The target is restriction endonuclease subunit S from bacteria, possibly a single domain of it.

Target sequence: MIDFDNFECVKLEDVAEFGRAKAGYIYPAGTSTIQISATTGQIDFLEYPREVPTKEVVIIPQNGIEPKYFNLILQRNVEKFIAKYATGINIQEKEIGNFPIELFNRETQKAFVRMMDHITDEIATAENELTIYKEMKKAFLGDLML

Starting binder sequence: SSSSERRRAFVESFIAFFSARYSSGLVSSSLAERLIRVLRRFADDDPEDSPEILRALRAEFLRGWRER

Predicted starting complex, target first:
């Protein structure tokens, strides 16, 4: 059952494995990343397996947590986290364990992900429509100039 | 026509989801006002601005969770 009224506040270290990325290692799809060296709070999500730069920490949530939901919470909370834990332009790797995570039940996590995916899909649709619109406008202008 | 109908359908879907969060106290009234203004721009503005408007909507949606 979807329940937006109830969640647990937990530390990242209690619900995820994390560590600085290793050169040459391929991290699985569903991994989140946060840059800790020369950082402004850059967060990424691996749709496909790939290497991760060593200036980033990789974070893999436990089974039972939607990876995309976990990434959304990182994005939501990162500004406040940096304000509290950054030292200059860097974050110590160990401090990532203190990152606050709000955990709703599994169905509610999926609901957040579905809405964000819907927004993302609408962005892609709008970009495609704009591209088509510009191509049609260019074709008309080309005809008029002939 | 179908593009305008799709935009309105998206806006209605977003408002329905957002209203459930607003009544639960996850979203402040000031955030609600900003989101409504952004959604109105999306419904009313031409297609050249739609991608930027929707990206601003996503950013405002994420920001709203921070206020809790």
């Amino acid at each position: 059952m979807i329940d937006f009224d109830n969640f647990e506040c937990v530390k990242l270290e209690d619900v995820a494995e994390f560590g600085r990325a290793k050169a040459g290692y391929i991290y699985p799809a569903g991994t989140s990343t946060i840059q800790i060296s020369a950082t402004t709070g850059q967060i990424d999500f691996l749709e496909y397996p790939r290497e991760v730069p060593t200036k980033e920490v990789v974070i893999i949530p436990q089974n039972g947590i939607e990876p995309k939901y976990f990434n959304l919470i990182l994005q939501r909370n990162v500004e406040k986290f940096i304000a509290k834990y950054a030292t200059g332009i860097n974050i110590q790797e160990k401090e990532i364990g203190n990152f606050p995570i709000e955990l709703f039940n599994r169905e509610t996590q999926k609901a957040f992900v579905r809405m964000m995916d819907h927004i993302t899909d609408e962005i892609a649709t709008a970009e495609n429509e704009l591209t088509i619109y510009k191509e049609m406008k260019k074709a008309f202008l080309g005809d008029l100039m002939l | 026509s179908s593009s305008s109908e799709r935009r309105r359908a998206f806006v209605e879907s977003f408002i329905a989801f957002f209203s459930a969060r607003y009544s639960s106290g996850l979203v402040s009234s000031s955030l609600a006002e900003r989101l409504i203004r952004v959604l109105r721009r999306f419904a009313d503005d031409d297609p050249e601005d739609s991608p930027e408007i929707l990206r601003a909507l996503r950013a405002e949606f994420l920001r709203g969770w921070r206020e809790r």

All structures and outcomes here are computed predictions, untested by experiment.

## Glu48Ala

Glu48, in the binder's third helix, rests against target Leu130 and Tyr133 and forms a salt bridge with target Lys137. What is the binding verdict on Glu48Ala?

Indifferent: no real change is predicted. Alanine loses the salt bridge and only grazes target Leu130, and a few contacts elsewhere disappear. The glutamate's interactions therefore seem to contribute little. The starting design remains the running best.

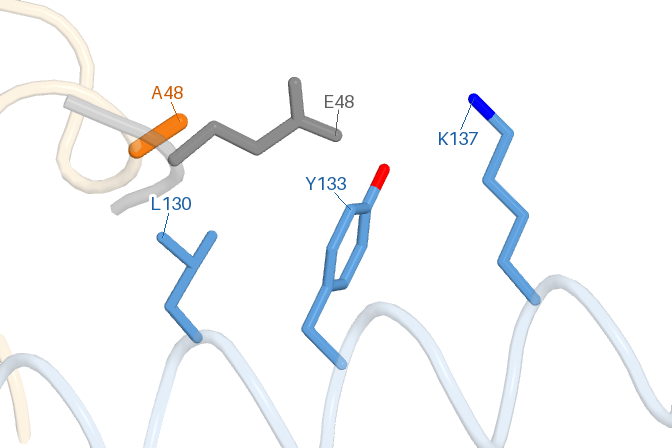
Glu48Ala, with the old side chain in gray, the new one in orange, and target Leu130, Tyr133 and Lys137 in blue. Here and below, any dashes link polar atoms that lie close in one sampled model; the discussion ignores those that don't recur across predictions.

## Arg6Phe

In the binder's first helix, Arg6 forms salt bridges with target Glu122 and Glu129 and lies against Thr125. Would Arg6Phe hurt how this binder sticks to the target?

Yes, it is predicted to hurt badly. The variant cannot be placed reliably on the target, so its contacts are unknown. The two glutamates probably call for a positive partner, which a neutral ring cannot supply.

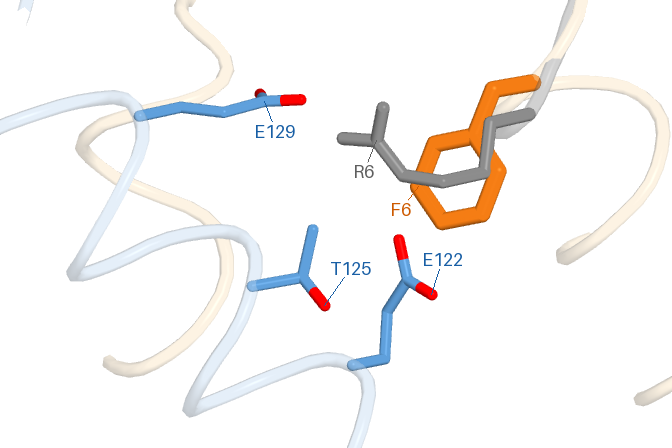
Arg6Phe laid onto the earlier design's pose, beside target Glu122, Thr125 and Glu129.

## Leu54Ile

Leu54, in the binder's third helix, sits against target Glu122 and Ile123. Is the Leu54Ile variant affinity-enhancing, affinity-reducing or neutral?

It is predicted to be affinity-reducing, and no dependable bound arrangement emerges. Isoleucine matches leucine in size and is also nonpolar, but it branches closer to the backbone, which suggests that shape matters here.

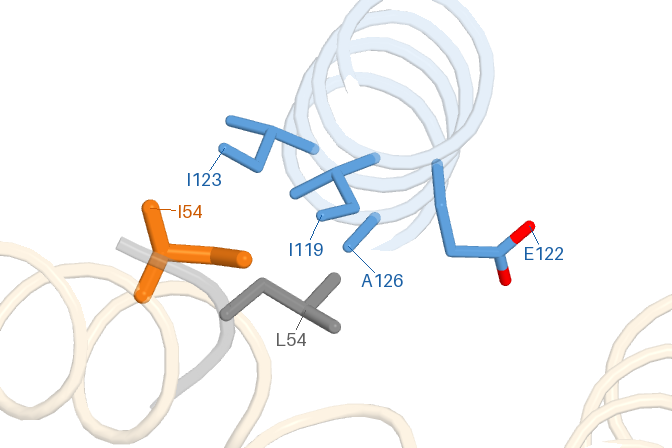
Leu54Ile superimposed on the earlier design's pose, with target Ile119, Glu122, Ile123 and Ala126.

## Pro47Val

Pro47, early in the binder's third helix, just brushes target Leu130. How does binding fare with Pro47Val?

It is expected to stay about the same. Valine settles against target Glu129, Leu130 and Tyr133, while binder Arg7 gains a salt bridge to target Glu129 and binder Trp65 reaches target Leu72. These added contacts bring no evident advantage, and the running best keeps proline.

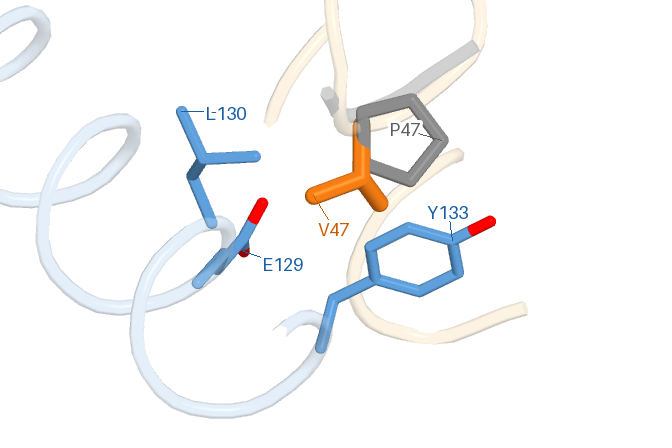
Pro47Val beside target Glu129, Leu130 and Tyr133.

## Pro47Trp

The same binder proline, with its glancing contact to target Leu130, now gives way to a much larger residue. Would Pro47Trp hurt binding?

Yes, it is predicted to hurt, and the binder's placement becomes uncertain. Since proline and valine are both tolerated, the likely difficulty is fitting the bulky indole ring into this space.

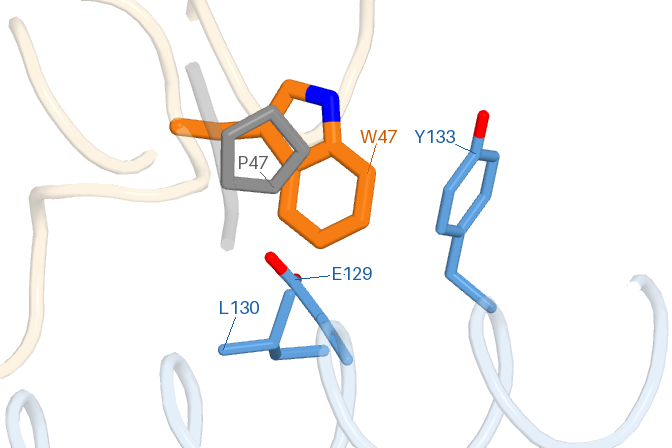
Pro47Trp with target Glu129, Leu130 and Tyr133.

## Leu54Gln

Binder Leu54 offers a nonpolar surface to target Glu122 and Ile123. Does Leu54Gln enhance affinity, reduce it or leave it alone?

It sharply reduces predicted affinity, leaving no trustworthy picture of the complex. A plausible reason is that glutamine's polar amide would have to shed water next to target Ile123, whose side chain offers no hydrogen bond in return.

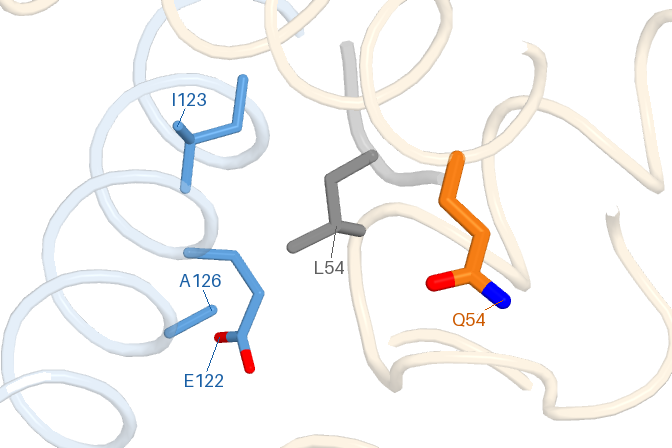
Leu54Gln laid onto the earlier design's pose, near target Glu122, Ile123 and Ala126.

## Phe42Tyr

Phe42, in the binder's second helix, leans on target Glu122. What is the verdict on Phe42Tyr?

Favorable: much stronger binding is predicted. Tyrosine preserves the ring's contact and adds a hydrogen bond to target Glu122. Its hydroxyl is a good donor for a carboxylate, so the gain probably comes from adding a polar interaction without sacrificing fit. This variant becomes the running best, and Tyr42 is carried forward.

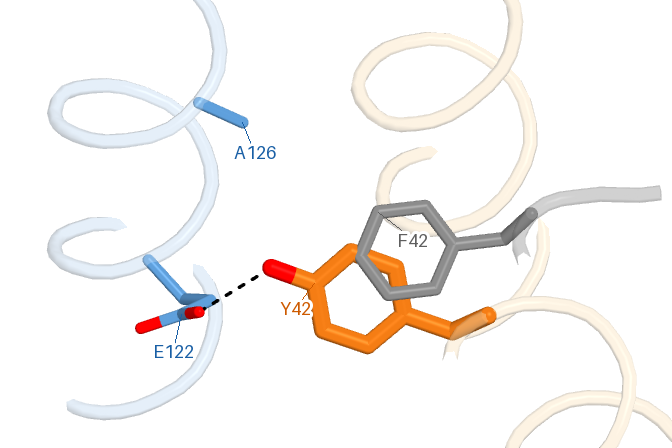
Phe42Tyr beside target Glu122 and Ala126.

## Arg66Gly

Arg66, in the loop at the binder's C-terminal end, lies against target Arg76 and near target Lys80. How would you classify Arg66Gly: affinity-enhancing, affinity-reducing or neutral?

The prediction is affinity-enhancing. Glycine only skims target Phe4, Phe7 and Phe104, while binder Trp65 trades its packing against target Arg76 for Phe4 and Thr108. Removing the side chain may relieve repulsion between positive charges and give the loop freedom to settle differently. Gly66 joins Tyr42 in the running best.

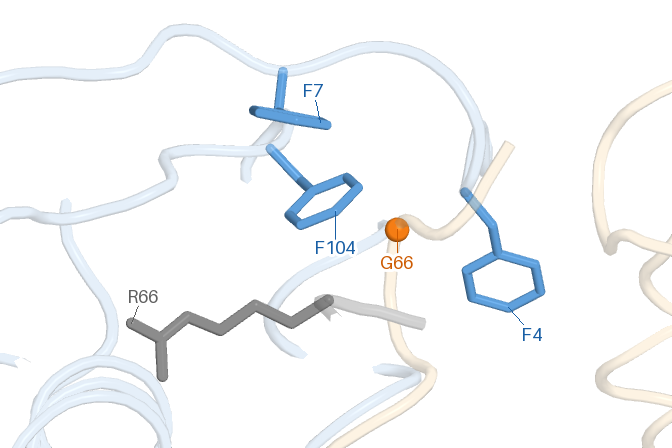
Arg66Gly, with the old binder laid onto the new pose, near target Phe4, Phe7 and Phe104.

## Leu26Phe

In the running best, Leu26, in the loop after the binder's first helix, touches target Ile2, Asp3 and Phe4. Would Leu26Phe weaken the binder's hold?

No, the prediction shows no real effect. Of those partners, phenylalanine keeps only target Phe4, and binder Leu62 loses a backbone hydrogen bond to target Arg76. The larger ring seems to be tolerated without being useful, so leucine stays.

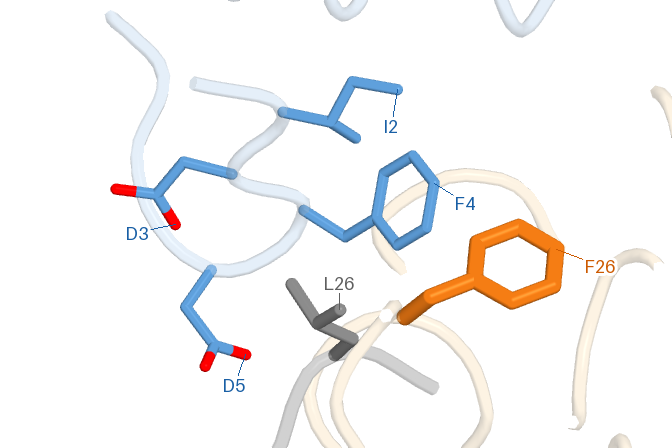
Leu26Phe with target Ile2, Asp3, Phe4 and Asp5.

## Leu26Met

Methionine offers a flexible, unbranched alternative where binder Leu26 meets target Ile2, Asp3 and Phe4. What does Leu26Met mean for binding?

Modelled binding is essentially unchanged. Methionine makes no lasting contact with the target, which suggests that leucine's side-chain contacts are worth little. The substitution is not kept.

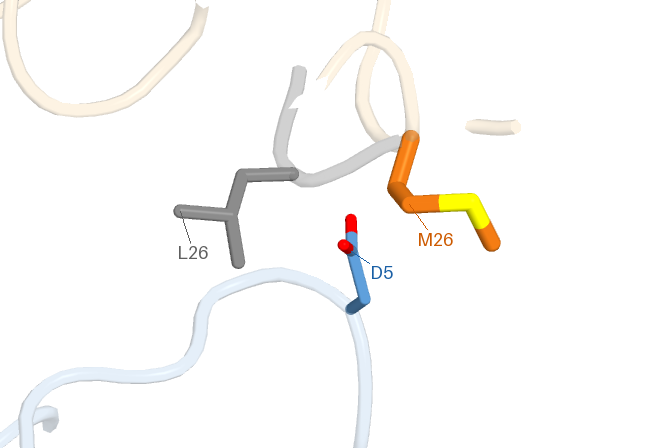
Leu26Met near target Asp5, with the old binder superimposed on the new pose.

## Arg21Val

Arg21, late in the binder's first helix, lies against target Ile2 and Phe4. Would Arg21Val hurt binding?

Yes, binding is expected to weaken. Valine touches the same two residues, and binder Leu26 and Ser28 gain backbone hydrogen bonds with target Asp5. Meanwhile, binder Trp65 leaves target Phe4 and Thr108 for Phe7. That rearrangement may be costly, but the contacts do not clearly explain the result. Arginine stays.

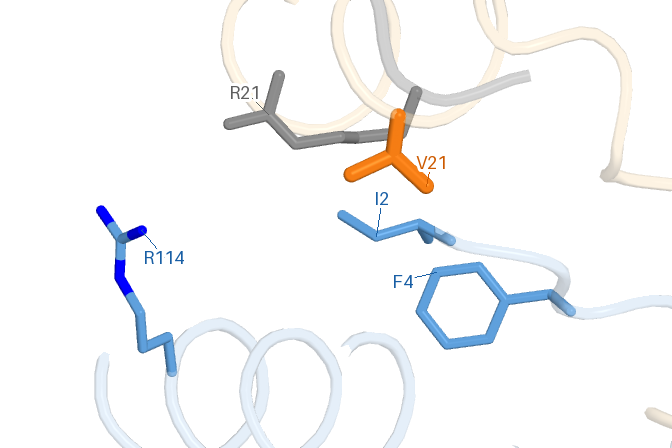
Arg21Val with target Ile2, Phe4 and Arg114.

## Leu62Tyr

Leu62, in the binder's third helix, nestles among target Leu72, Gln75, Arg76, Phe112 and Met116, with a backbone hydrogen bond to Arg76. Does Leu62Tyr raise affinity, lower it or make no difference?

It lowers predicted affinity and is set aside. Tyrosine adds hydrogen bonds to the backbone of target Leu72 and Arg76 but no longer touches Gln75. Binder Arg58 also loses its hydrogen bond to target Gln75, and binder Leu26 parts from target Asp3. Accommodating the ring may cost more than the new bonds return.

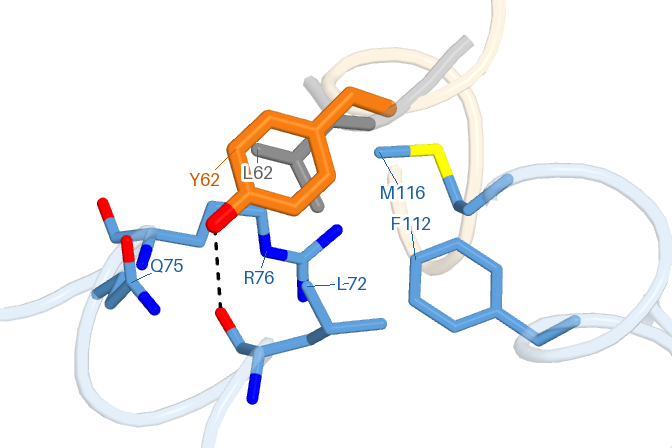
Leu62Tyr among target Leu72, Gln75, Arg76, Phe112 and Met116.

## Phe10Leu

Phe10, in the binder's first helix, presses against target His118, Ile119 and Glu122. What is the binding verdict on Phe10Leu?

Unfavorable: far weaker binding is predicted, and the variant has no well-defined position on the target. Leucine is still hydrophobic, so this stretch of target helix probably needs the reach and broad, flat face of the ring.

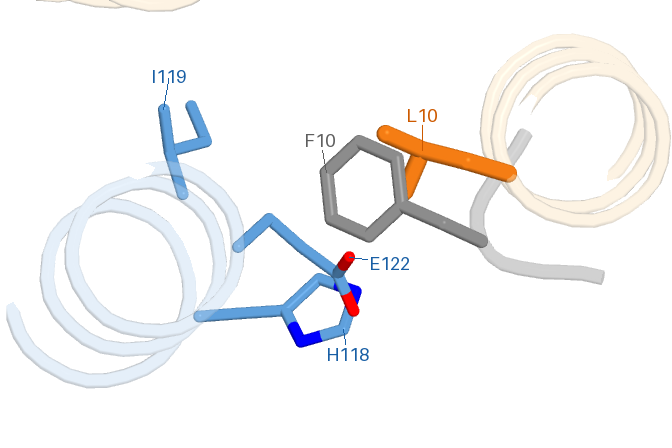
Phe10Leu beside target His118, Ile119 and Glu122.

## Leu26Ser

A small polar residue now replaces binder Leu26, the loop residue next to target Ile2, Asp3 and Phe4. Would Leu26Ser loosen the binder's grip?

No, little effect is expected. Serine retains contact with target Phe4 alone. With phenylalanine, methionine and serine all performing much like leucine, this position appears insensitive to both size and polarity. The running best is unchanged.

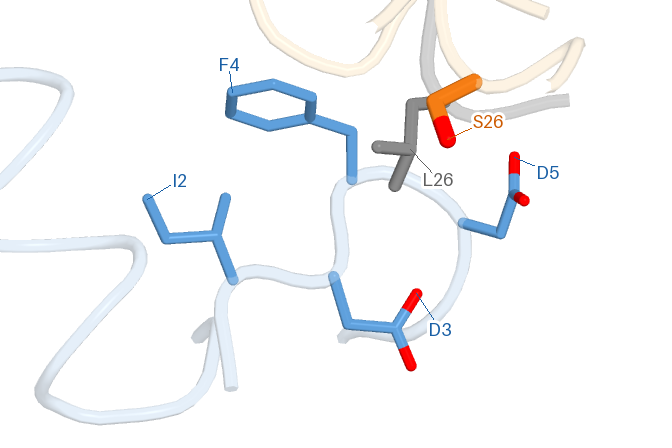
Leu26Ser with target Ile2, Asp3, Phe4 and Asp5.

## Leu54Ala

Binder Leu54 still contacts target Glu122 and Ile123 from the third helix. Is Leu54Ala affinity-enhancing, affinity-reducing or neutral?

It is computed to be affinity-reducing. Alanine touches target Ile123 but falls short of Glu122. Together with the isoleucine and glutamine variants, this suggests that the site favors leucine's combination of length, shape and nonpolar character.

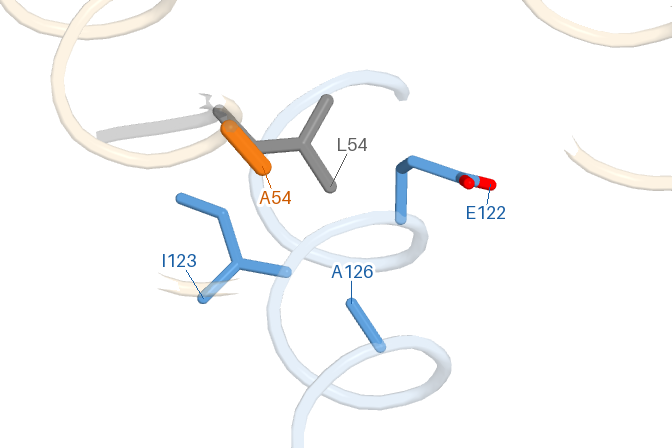
Leu54Ala beside target Glu122, Ile123 and Ala126.

## Gly66Tyr

Gly66, in the binder's terminal loop, makes only faint contact with target Phe4, Phe7 and Phe104. How does binding respond to Gly66Tyr?

Unfavorably: the prediction is weaker binding. Tyrosine lies against target Arg76, as arginine does in the starting design, and binder Trp65 loses its backbone hydrogen bond to target Arg76 and its contact with Thr108. Because tyrosine is uncharged, glycine's advantage probably involves small size or backbone freedom, beyond any relief of repulsion.

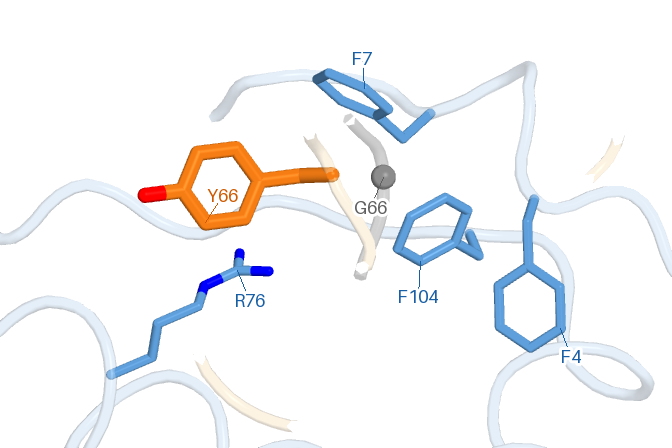
Gly66Tyr with target Phe4, Phe7, Arg76 and Phe104.

## Phe14Leu

Phe14, in the binder's first helix, rests on target Met115 and Ile119. Would Phe14Leu hurt how the binder sticks?

Yes, it is predicted to hurt. Leucine reaches the same partners, while binder Arg58 switches its hydrogen bond from target Gln75 to Thr120 and binder Leu26 loses touch with target Asp3. The smaller side chain may cover this hydrophobic patch less fully, even with the same neighbors. Phenylalanine stays.

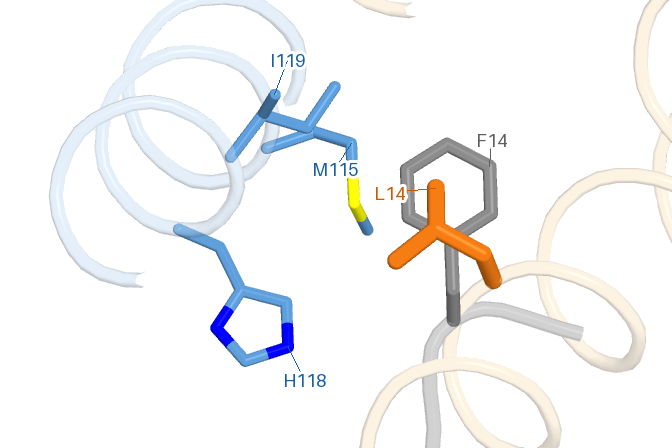
Phe14Leu beside target Met115, His118 and Ile119.

## Trp65Ile

Trp65, in the binder's terminal loop, contacts target Phe4, Phe104, Thr108 and Phe112 and makes a backbone hydrogen bond to Arg76. Does Trp65Ile enhance affinity, reduce it or leave it as it is?

It enhances predicted affinity. Isoleucine keeps the target phenylalanines and the hydrogen bond, giving up Thr108. Binder Phe14, Phe17 and Phe18 gain contacts with target His118, Ile2 and Met115, respectively, although binder Ser13 and Arg58 lose hydrogen bonds and binder Phe61 leaves target Ile119. A more compact hydrophobic residue may let the first helix seat better. Ile65 is carried forward in the running best.

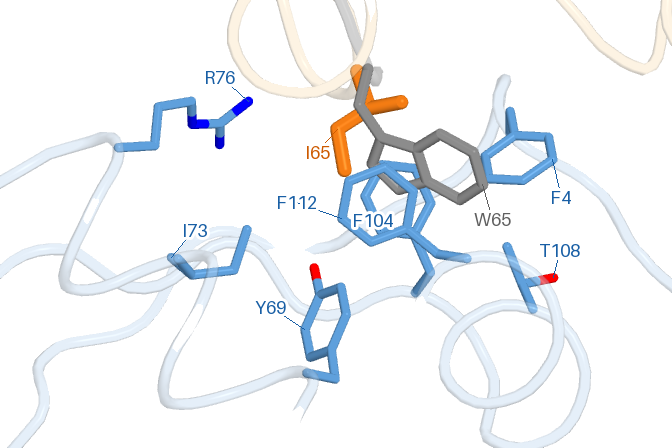
Trp65Ile among target Phe4, Tyr69, Ile73, Arg76, Phe104, Thr108 and Phe112.

## Phe61Ala

Phe61, in the binder's third helix, fits against target Phe4, Phe112, Met115 and Met116. What is the verdict on Phe61Ala?

Unfavorable: much weaker binding is expected. Alanine scarcely reaches target Phe112, Met115, Met116 and Ile119. Binder Phe14, Phe17 and Leu26 also lose contacts, although binder Ser13 regains its hydrogen bond to target His118. Removing the ring probably leaves a gap in the hydrophobic center of the interface, and the substitution is not kept.

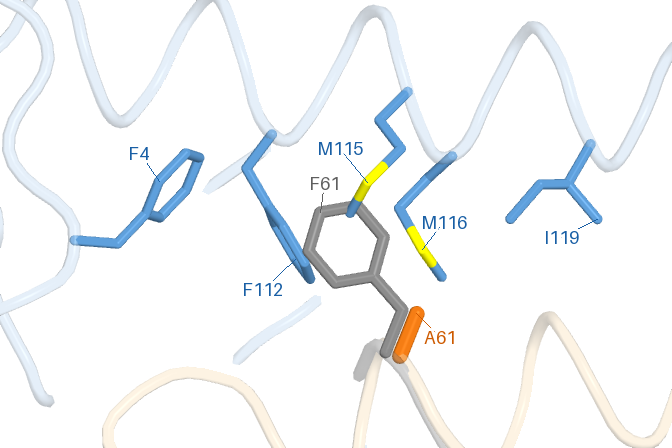
Phe61Ala with target Phe4, Phe112, Met115, Met116 and Ile119.

## What this target wants from a binder

The best design overall carries Phe42Tyr/Trp65Ile/Arg66Gly. It is predicted to bind far better than the starting design, with a confidently modelled interface.

Final binder sequence: SSSSERRRAFVESFIAFFSARYSSGLVSSSLAERLIRVLRRYADDDPEDSPEILRALRAEFLRGIGER

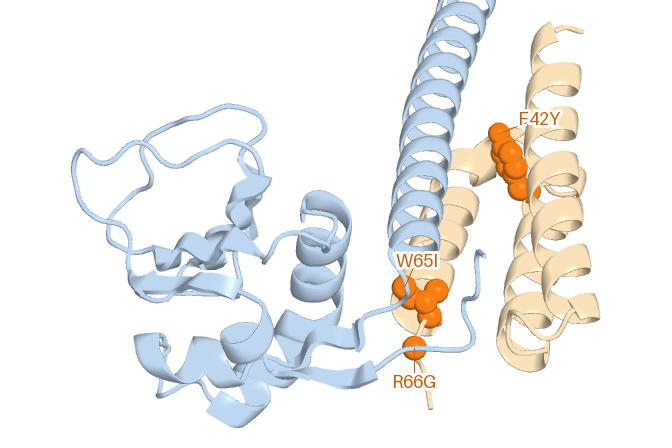
The whole final complex, with the target in pale blue, the binder in pale orange and the side chains that differ from the start as orange spheres.

The predictions favor a binder that covers the target's helical surface from Phe112 to Ile123 with well-fitted hydrophobic side chains. On the binder, that means phenylalanine at positions 10, 14 and 61 and leucine at 54 and 62. Smaller residues at the aromatic positions are best avoided, especially at 10 and 61, as are isoleucine, glutamine or alanine at 54 and tyrosine at 62.

Beside that surface, the target's acidic residues appear to want specific partners. Binder Arg6 supplies a positive charge to target Glu122 and Glu129, and binder Tyr42 donates a hydrogen bond to target Glu122. In the binder's terminal loop, the predictions favor compact, hydrophobic isoleucine at 65, facing target Phe4, Phe104 and Phe112, followed by glycine at 66 in preference to a large side chain.

Binder position 21 does better with arginine than valine, for unclear reasons. Positions 26 and 48 tolerate the substitutions tried, and 47 accepts valine but not tryptophan. Extra contacts alone are a poor guide to predicted binding: the new hydrogen bond at binder position 42 comes with intact packing and a large gain, while those at 62 come with disturbed neighbors and a loss.